Our target is a protein of the nuclear transport factor 2 family, or possibly one domain of it. The site we care about spans strands, helices and loops, and combines a hydrophobic patch with polar and charged side chains.

Here is the target: MTIETDLLALEDQFWTGGPEAYIAHADASCLVVFAGMAAVMDRDAIAKTAEKGRWKDVRLTPTGFLQLAPSVAVVAYDAEATRKDGAAHKARVSSTYVKRDDGWKLAAHQQTEIAAEET

And here is our starting design, a 74-residue helical minibinder: SIEDVFELFSDLLKKAKNQVKTREEMIKAMESLKKFALDFGRNNAGYTEKELKELEKMFNELSAEFLKEFEKEH

Structure prediction before any mutation:
Amino acid sequence: MTIETDLLALEDQFWTGGPEAYIAHADASCLVVFAGMAAVMDRDAIAKTAEKGRWKDVRLTPTGFLQLAPSVAVVAYDAEATRKDGAAHKARVSSTYVKRDDGWKLAAHQQTEIAAEET
Amino acid sequence: SIEDVFELFSDLLKKAKNQVKTREEMIKAMESLKKFALDFGRNNAGYTEKELKELEKMFNELSAEFLKEFEKEH
Repeated sequence: MTIETDLLALEDQFWTGGPEAYIAHADASCLVVFAGMAAVMDRDAIAKTAEKGRWKDVRLTPTGFLQLAPSVAVVAYDAEATRKDGAAHKARVSSTYVKRDDGWKLAAHQQTEIAAEET
Repeated sequence: SIEDVFELFSDLLKKAKNQVKTREEMIKAMESLKKFALDFGRNNAGYTEKELKELEKMFNELSAEFLKEFEKEH
């Protein structure tokens, strides 16, 4: 049982769950980073967009872990998932967590999309 | 739904409208927010290409309205 394993389980809940995953396991504000821009976003607003079932066949493959402080950790993984129309999604992910009194909370999330090639 | 992501980013666009001074700054802000909204839809919300095209259309229509309002006020 490791912090890395715990955080990857939380990441799985963010991919496979609905709004309740964000309400339970995200910090009040999260830095969200994509290729074009980054922004700090409210947890409650992100949660509204997190429709359960939006991702199928989710597979997270760990690629890194760094604990910066007793209450601050970063997990990295490659994500594979299928959209509801069957199209593939692949991304390299890093997520930063802060430990609060009631558990680890997502504080930053970054994805670098990887081309889903079949060759 | 697409409307959830659209409303999230339309609020950000309204705030940017109040902070920019020129038409060129407004256009740049709107394009940056559109890019981020599409990235969010694609990578976080799991939108299909059809849903992304619809979201982009909604954002383009809102941006055109904001540009018209901006030009009337300036």

Every structure and outcome here is a computational prediction, and nothing comes from an assay.

At the start, the binder's second helix makes most of the contacts, laying F36 and F40 against target F34 and M41. The first helix, a loop and the third helix supply the rest. Each trial mutates the best design so far, which we call the current lead.

In the first trial, the D39Y and N43H variant is predicted to bind less tightly than the starting design. On the second helix, tyrosine 39 still touches target F34 but gives up aspartate's hydrogen bond to the target's G36 backbone. Histidine 43 keeps asparagine's contacts and adds target E113. The lost bond may matter, though neither mutation is tested alone.

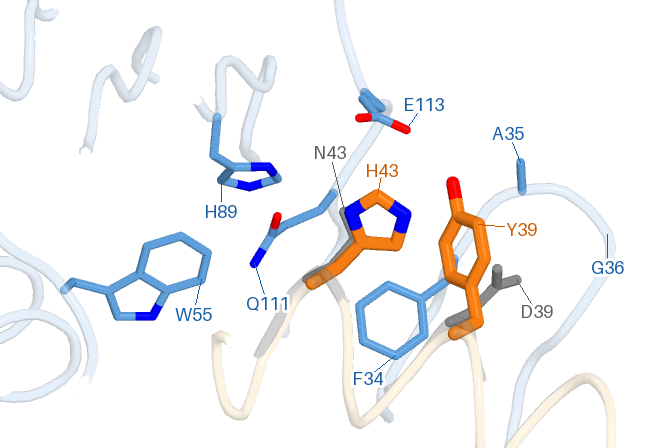
D39Y and N43H near target F34, G36 and E113, with old side chains gray, new ones orange and target residues blue. In every panel, a dashed line is a polar contact in that particular model; a bond that most other predictions lack is treated as absent in the text.

Introduced into the same lead, R42E and N44M produce no net change in predicted binding. Binder position 42 trades a salt bridge with target E113 for one with target R83, but either charge has a like charge nearby. Methionine 44 replaces a hydrogen bond to target Y22 with packing against target Y22, F34 and H109. We keep neither.

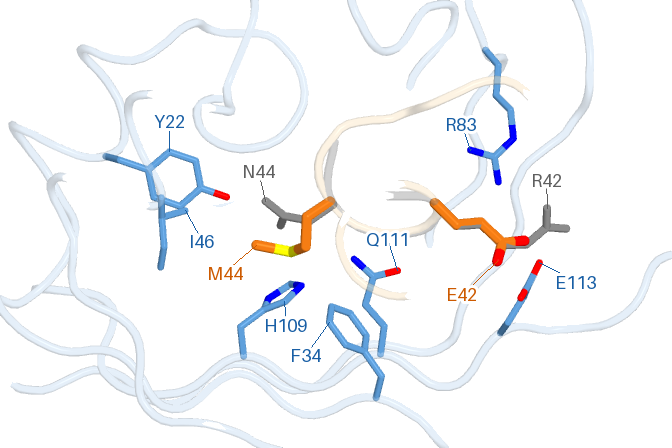
R42E and N44M among target Y22, F34, R83 and E113.

Engineered into the current lead, the R42S mutation tightens predicted binding. Serine loses the salt bridge to target E113, but keeps the backbone hydrogen bond to target R83 and adds one from its side chain. A small, neutral residue probably suits this spot because it repels neither charged neighbor. R42S carries forward.

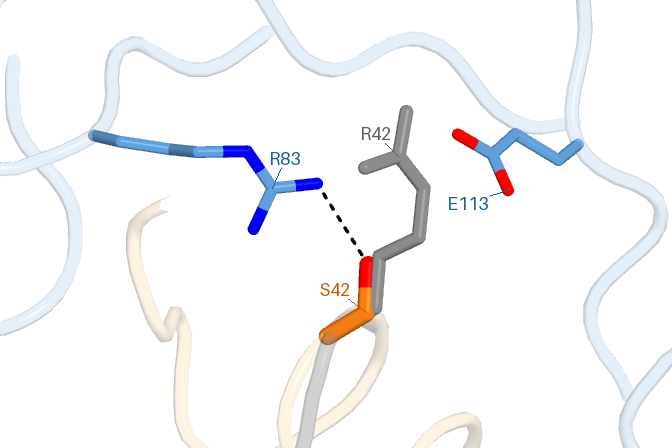
R42S beside target R83 and E113.

Next, the L8V, D39K and N44V variant forms a tighter predicted complex than the current lead. On the first helix, residue 8 shifts from target M41 to target A45 and K48. Lysine 39 restores a salt bridge to target E113, while valine 44 drops the hydrogen bond to target Y22 and stays against target F34. Charge pairing and a more hydrophobic contact could both help, and all three mutations stay.

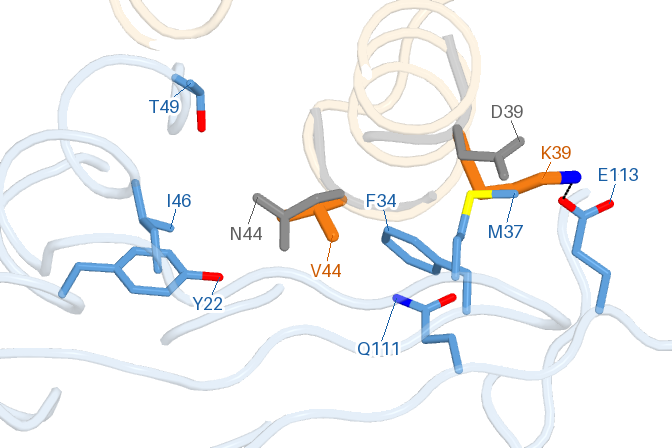
D39K and N44V with target Y22, F34, M37 and E113.

Added to that lead, G41M and A45Q produce a gain in modelled binding. Both second-helix positions previously offered the target little. Now the methionine rests on target T49, and the glutamine hydrogen-bonds to target Y22 and T49 and touches target A50. These additions seem to outweigh losses elsewhere, including binder E51's salt bridge to target K84. We keep the pair.

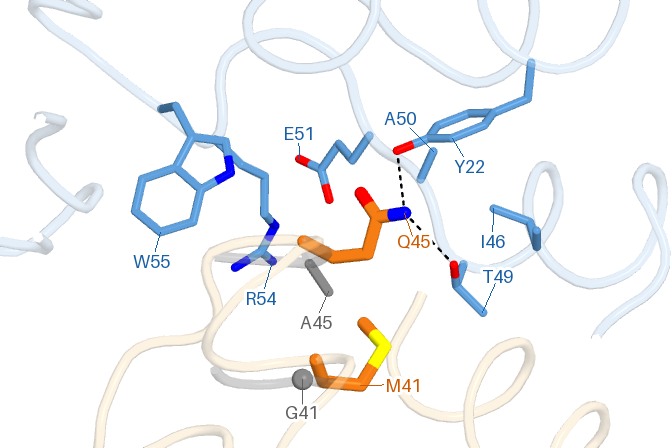
G41M and A45Q near target Y22, T49 and A50.

Built into the current lead, the V5M mutation loosens predicted binding. Valine on the first helix sits against target T49, whereas methionine only grazes it, and binder F9 loses target M41. The compact, branched side chain may seat this helix better.

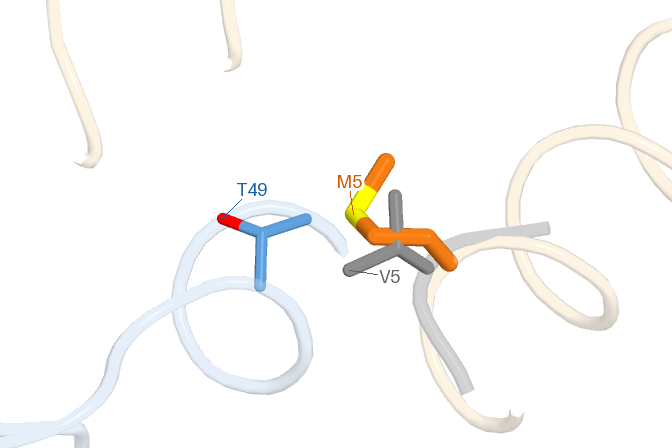
V5M beside target T49.

The K39W and S42W variant is expected to bind less tightly than the current lead. Both tryptophans find packing partners, and residue 42 hydrogen-bonds to target E113. But the lysine's salt bridge and the serine's side-chain bond to target R83 disappear, as does binder N43's hold on target E113. Bulk seems a poor substitute for that polar network.

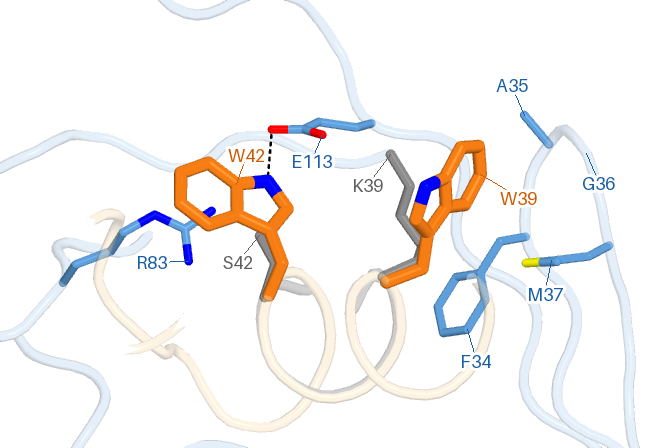
K39W and S42W with target F34, M37, R83 and E113.

Introduced together, F36L, K39Q and S42D produce a loss in computed binding. Binder F36 spreads across target V32, F34, M37, A38, A39 and M41, and of these leucine reaches only M37 and A39. Glutamine 39 exchanges its salt bridge for hydrogen bonds to the target backbone. Aspartate 42 pairs with target R83, apparently without making up the difference.

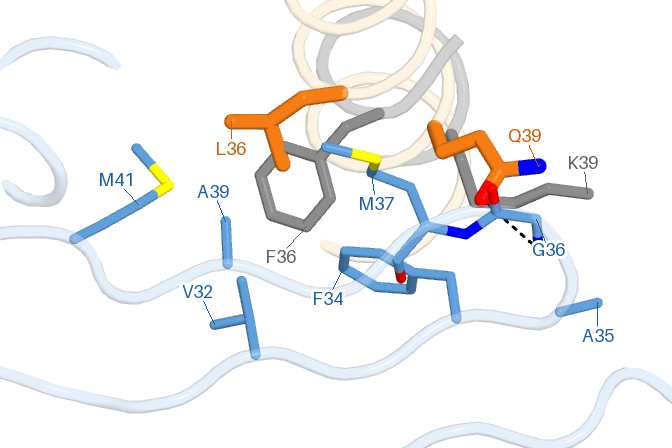
F36L and K39Q near target V32, F34, M37 and M41.

Engineered into the current lead, K39R, F40V and E51F loosen predicted binding sharply. Arginine preserves the salt bridge to target E113, but valine 40 cannot reach target V32 and T49 as the ring did. On the third helix, residue 51 loses the salt bridge it had formed with target R54 and finds no steady partner. The shrunken hydrophobic contact at 40 is a plausible cause, though it is not isolated.

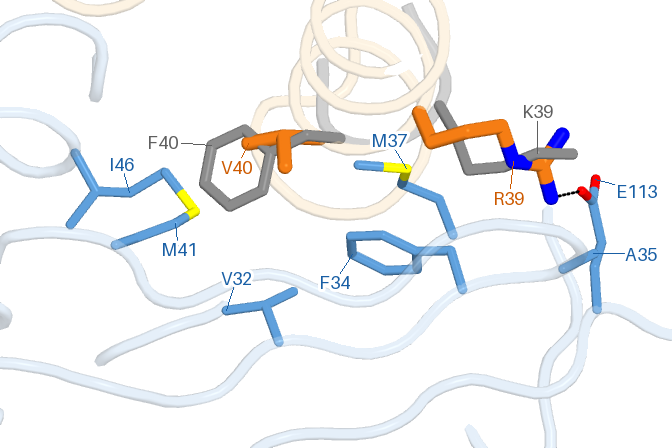
K39R and F40V with target V32, F34, I46 and E113.

The F36Q and G46K variant is predicted to bind far less tightly than the current lead. A polar group replaces the broadly packed ring, and lysine replaces a loop glycine that skims target R54, W55 and R83. The binder cannot be placed reliably, so lost packing and repulsion from those arginines remain guesses.

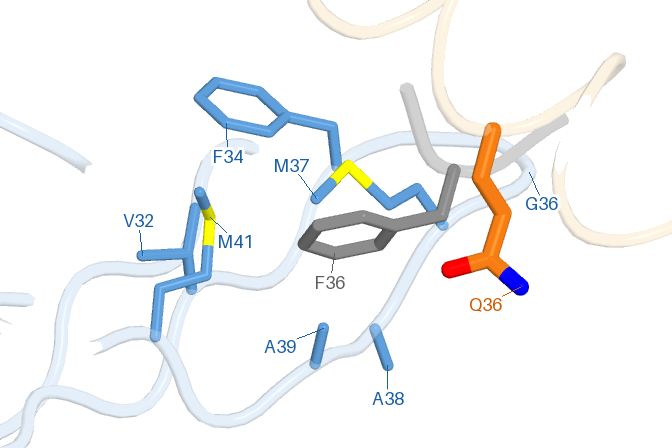
F36Q with target V32, F34, M37 and M41.

Introduced alone, F36K produces a loss in predicted binding. Of the whole patch that phenylalanine covers, lysine touches only target M37. This isolates binder position 36, and suggests that a flexible, charged chain cannot stand in for a broad hydrophobic ring.

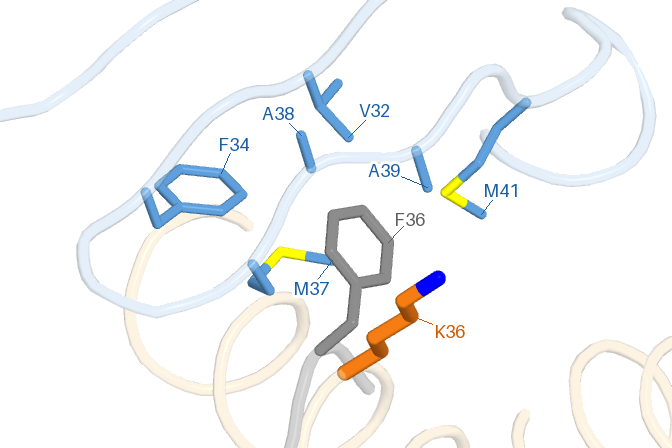
F36K near target F34, M37, A39 and M41.

Placed in the current lead, F40Q, Q45S and Y47R greatly loosen modelled binding. They remove the ring lying on the target's hydrophobic patch, shorten the side chain bonded to target Y22 and T49, and put a positive charge where the loop tyrosine meets target R54. Any of these could hurt, but there is no trustworthy bound structure to tell us which.

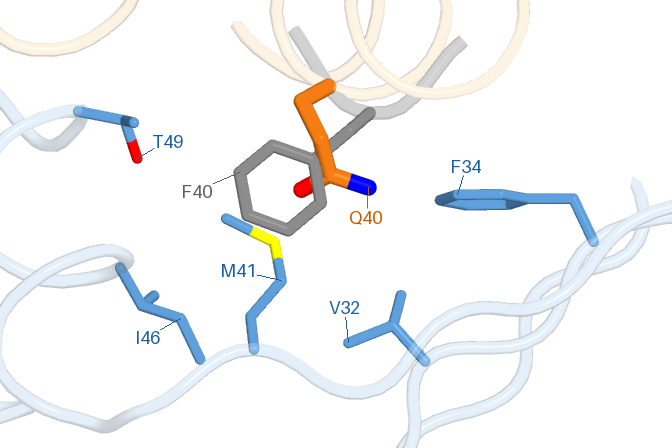
F40Q, with the variant laid onto the earlier design's pose, near target V32, F34, M41, I46 and T49.

The V44G variant forms a weaker predicted complex than the current lead. Valine lies against target F34 and makes a backbone hydrogen bond to target W55, while glycine hardly engages either. Binder F36 also loses target F34. The side chain probably both fills space and steadies the end of the helix.

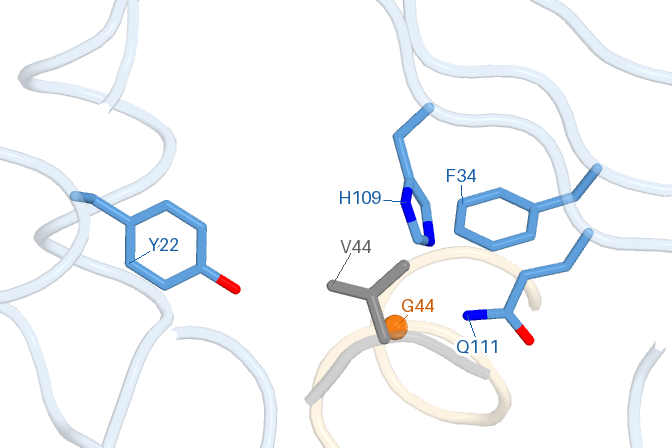
V44G among target Y22, F34, H109 and Q111.

Introduced into the current lead, K39Y and Q45Y produce a large loss in computed binding. Tyrosine 39 keeps its packing but forfeits the salt bridge to target E113. Tyrosine 45 loses the hydrogen bond to target Y22, yet gains contacts with target I46 and R54. The missing polar links may count, but the contacts do not readily explain so large a drop.

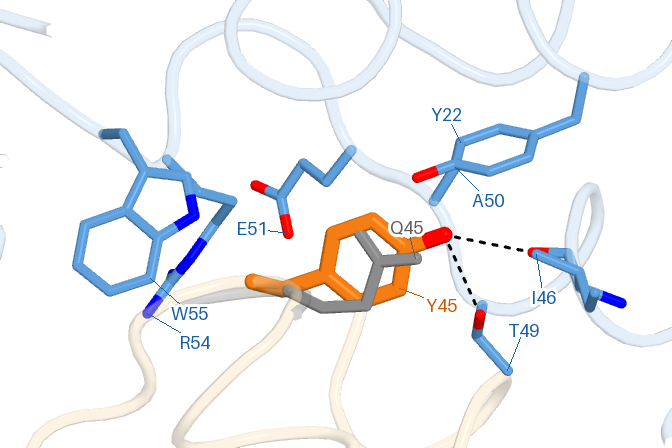
Q45Y with target Y22, I46, T49 and R54.

Engineered in together, K39P, V44A and Q45K loosen predicted binding severely. Alanine 44 keeps valine's partners, and lysine 45 still bonds to target Y22, though no longer to target T49. Proline removes the salt bridge at 39 and may distort the second helix, which would fit binder F36 and F40 each losing some packing.

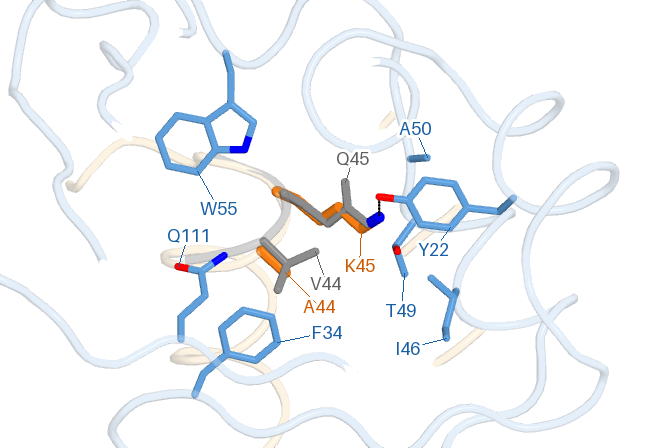
V44A and Q45K near target Y22, F34, T49 and W55.

The F36E, K39I and F40V variant is expected to bind less tightly than the current lead. With both rings gone, positions 36 and 40 let go of target V32 and F34, and isoleucine cannot pair with target E113. Why this costs less than the earlier combination containing F40V is not clear from the contacts.

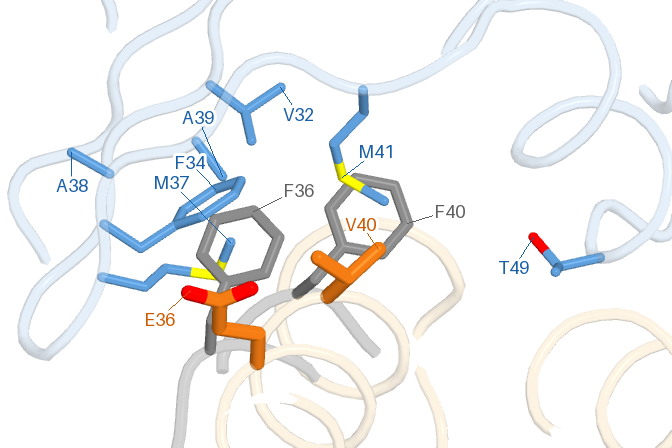
F36E and F40V with target V32, F34, M37 and M41.

Introduced on its own, E51Q produces essentially no change in predicted binding. The binder's third helix loses its salt bridge to target R54, while binder V44 and Q45 pick up hydrogen bonds to that arginine. The bridge looks dispensable, perhaps because those bonds compensate. The lead stays as it is.

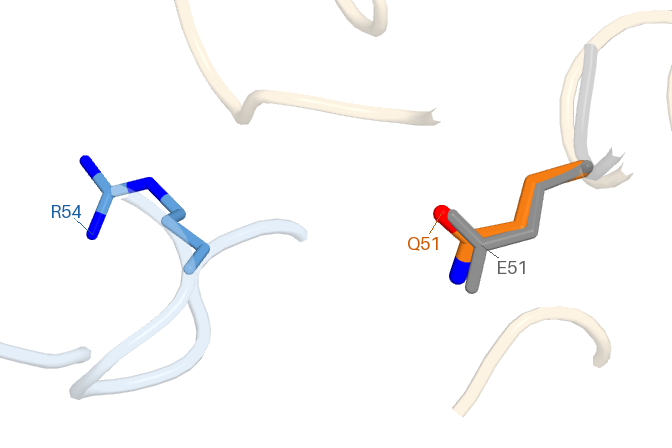
E51Q beside target R54.

Engineered into the current lead, M41G, V44N and Q45G greatly loosen modelled binding. Asparagine 44 recovers its original hydrogen bond to target Y22, but the glycines abandon the packing on target T49 and the glutamine's hydrogen bonds. Those losses, perhaps with a floppier helix, are the likely explanation.

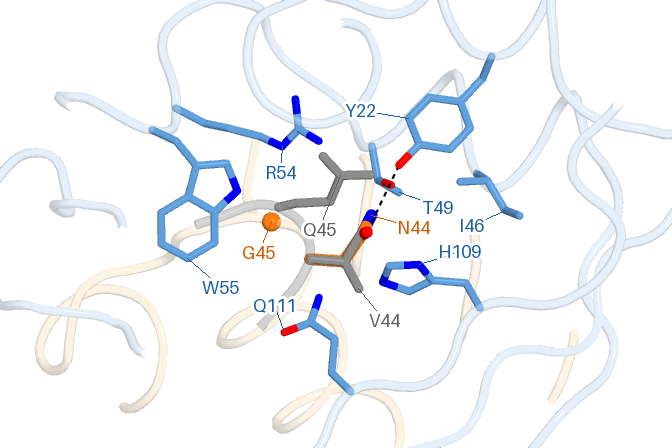
V44N and Q45G near target Y22, T49, R54 and W55.

So the best design overall carries L8V, D39K, G41M, R42S, N44V and A45Q. It has a confidently modelled interface and is predicted to bind far more tightly than the start.

Here is its sequence: SIEDVFEVFSDLLKKAKNQVKTREEMIKAMESLKKFALKFMSNVQGYTEKELKELEKMFNELSAEFLKEFEKEH

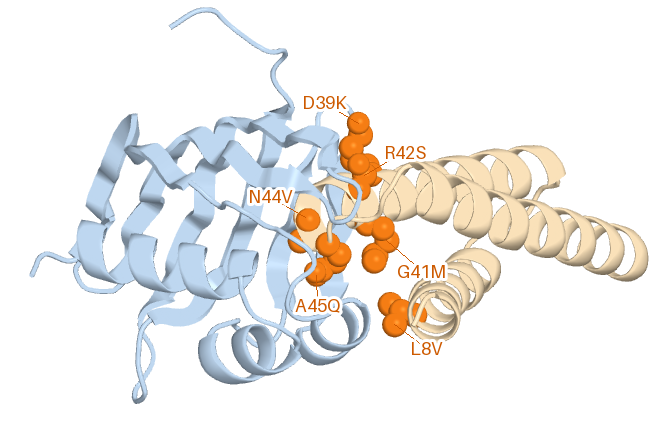
The whole final complex, with the target pale blue, the binder pale orange and side chains that differ from the start as orange spheres.

What does this target want from a binder? The predictions favor a second helix with phenylalanines at 36 and 40, covering the hydrophobic patch around target V32, F34 and M41. Beside them, they favor lysine at 39 to pair with target E113, and a small, neutral hydrogen-bonding residue at 42 for target R83. They also favor compact valines at binder positions 5 and 44, methionine at 41 against target T49, and glutamine at 45 bonding to target Y22 and T49.

The case is clearest at binder positions 5, 36, 42 and 44, where single mutations shift predicted binding, while the other preferences rest on combinations. The predictions argue against shrinking either phenylalanine or making it polar, against bulky aromatics at 39, 42 and 45, and against glycine or proline in the contact helix.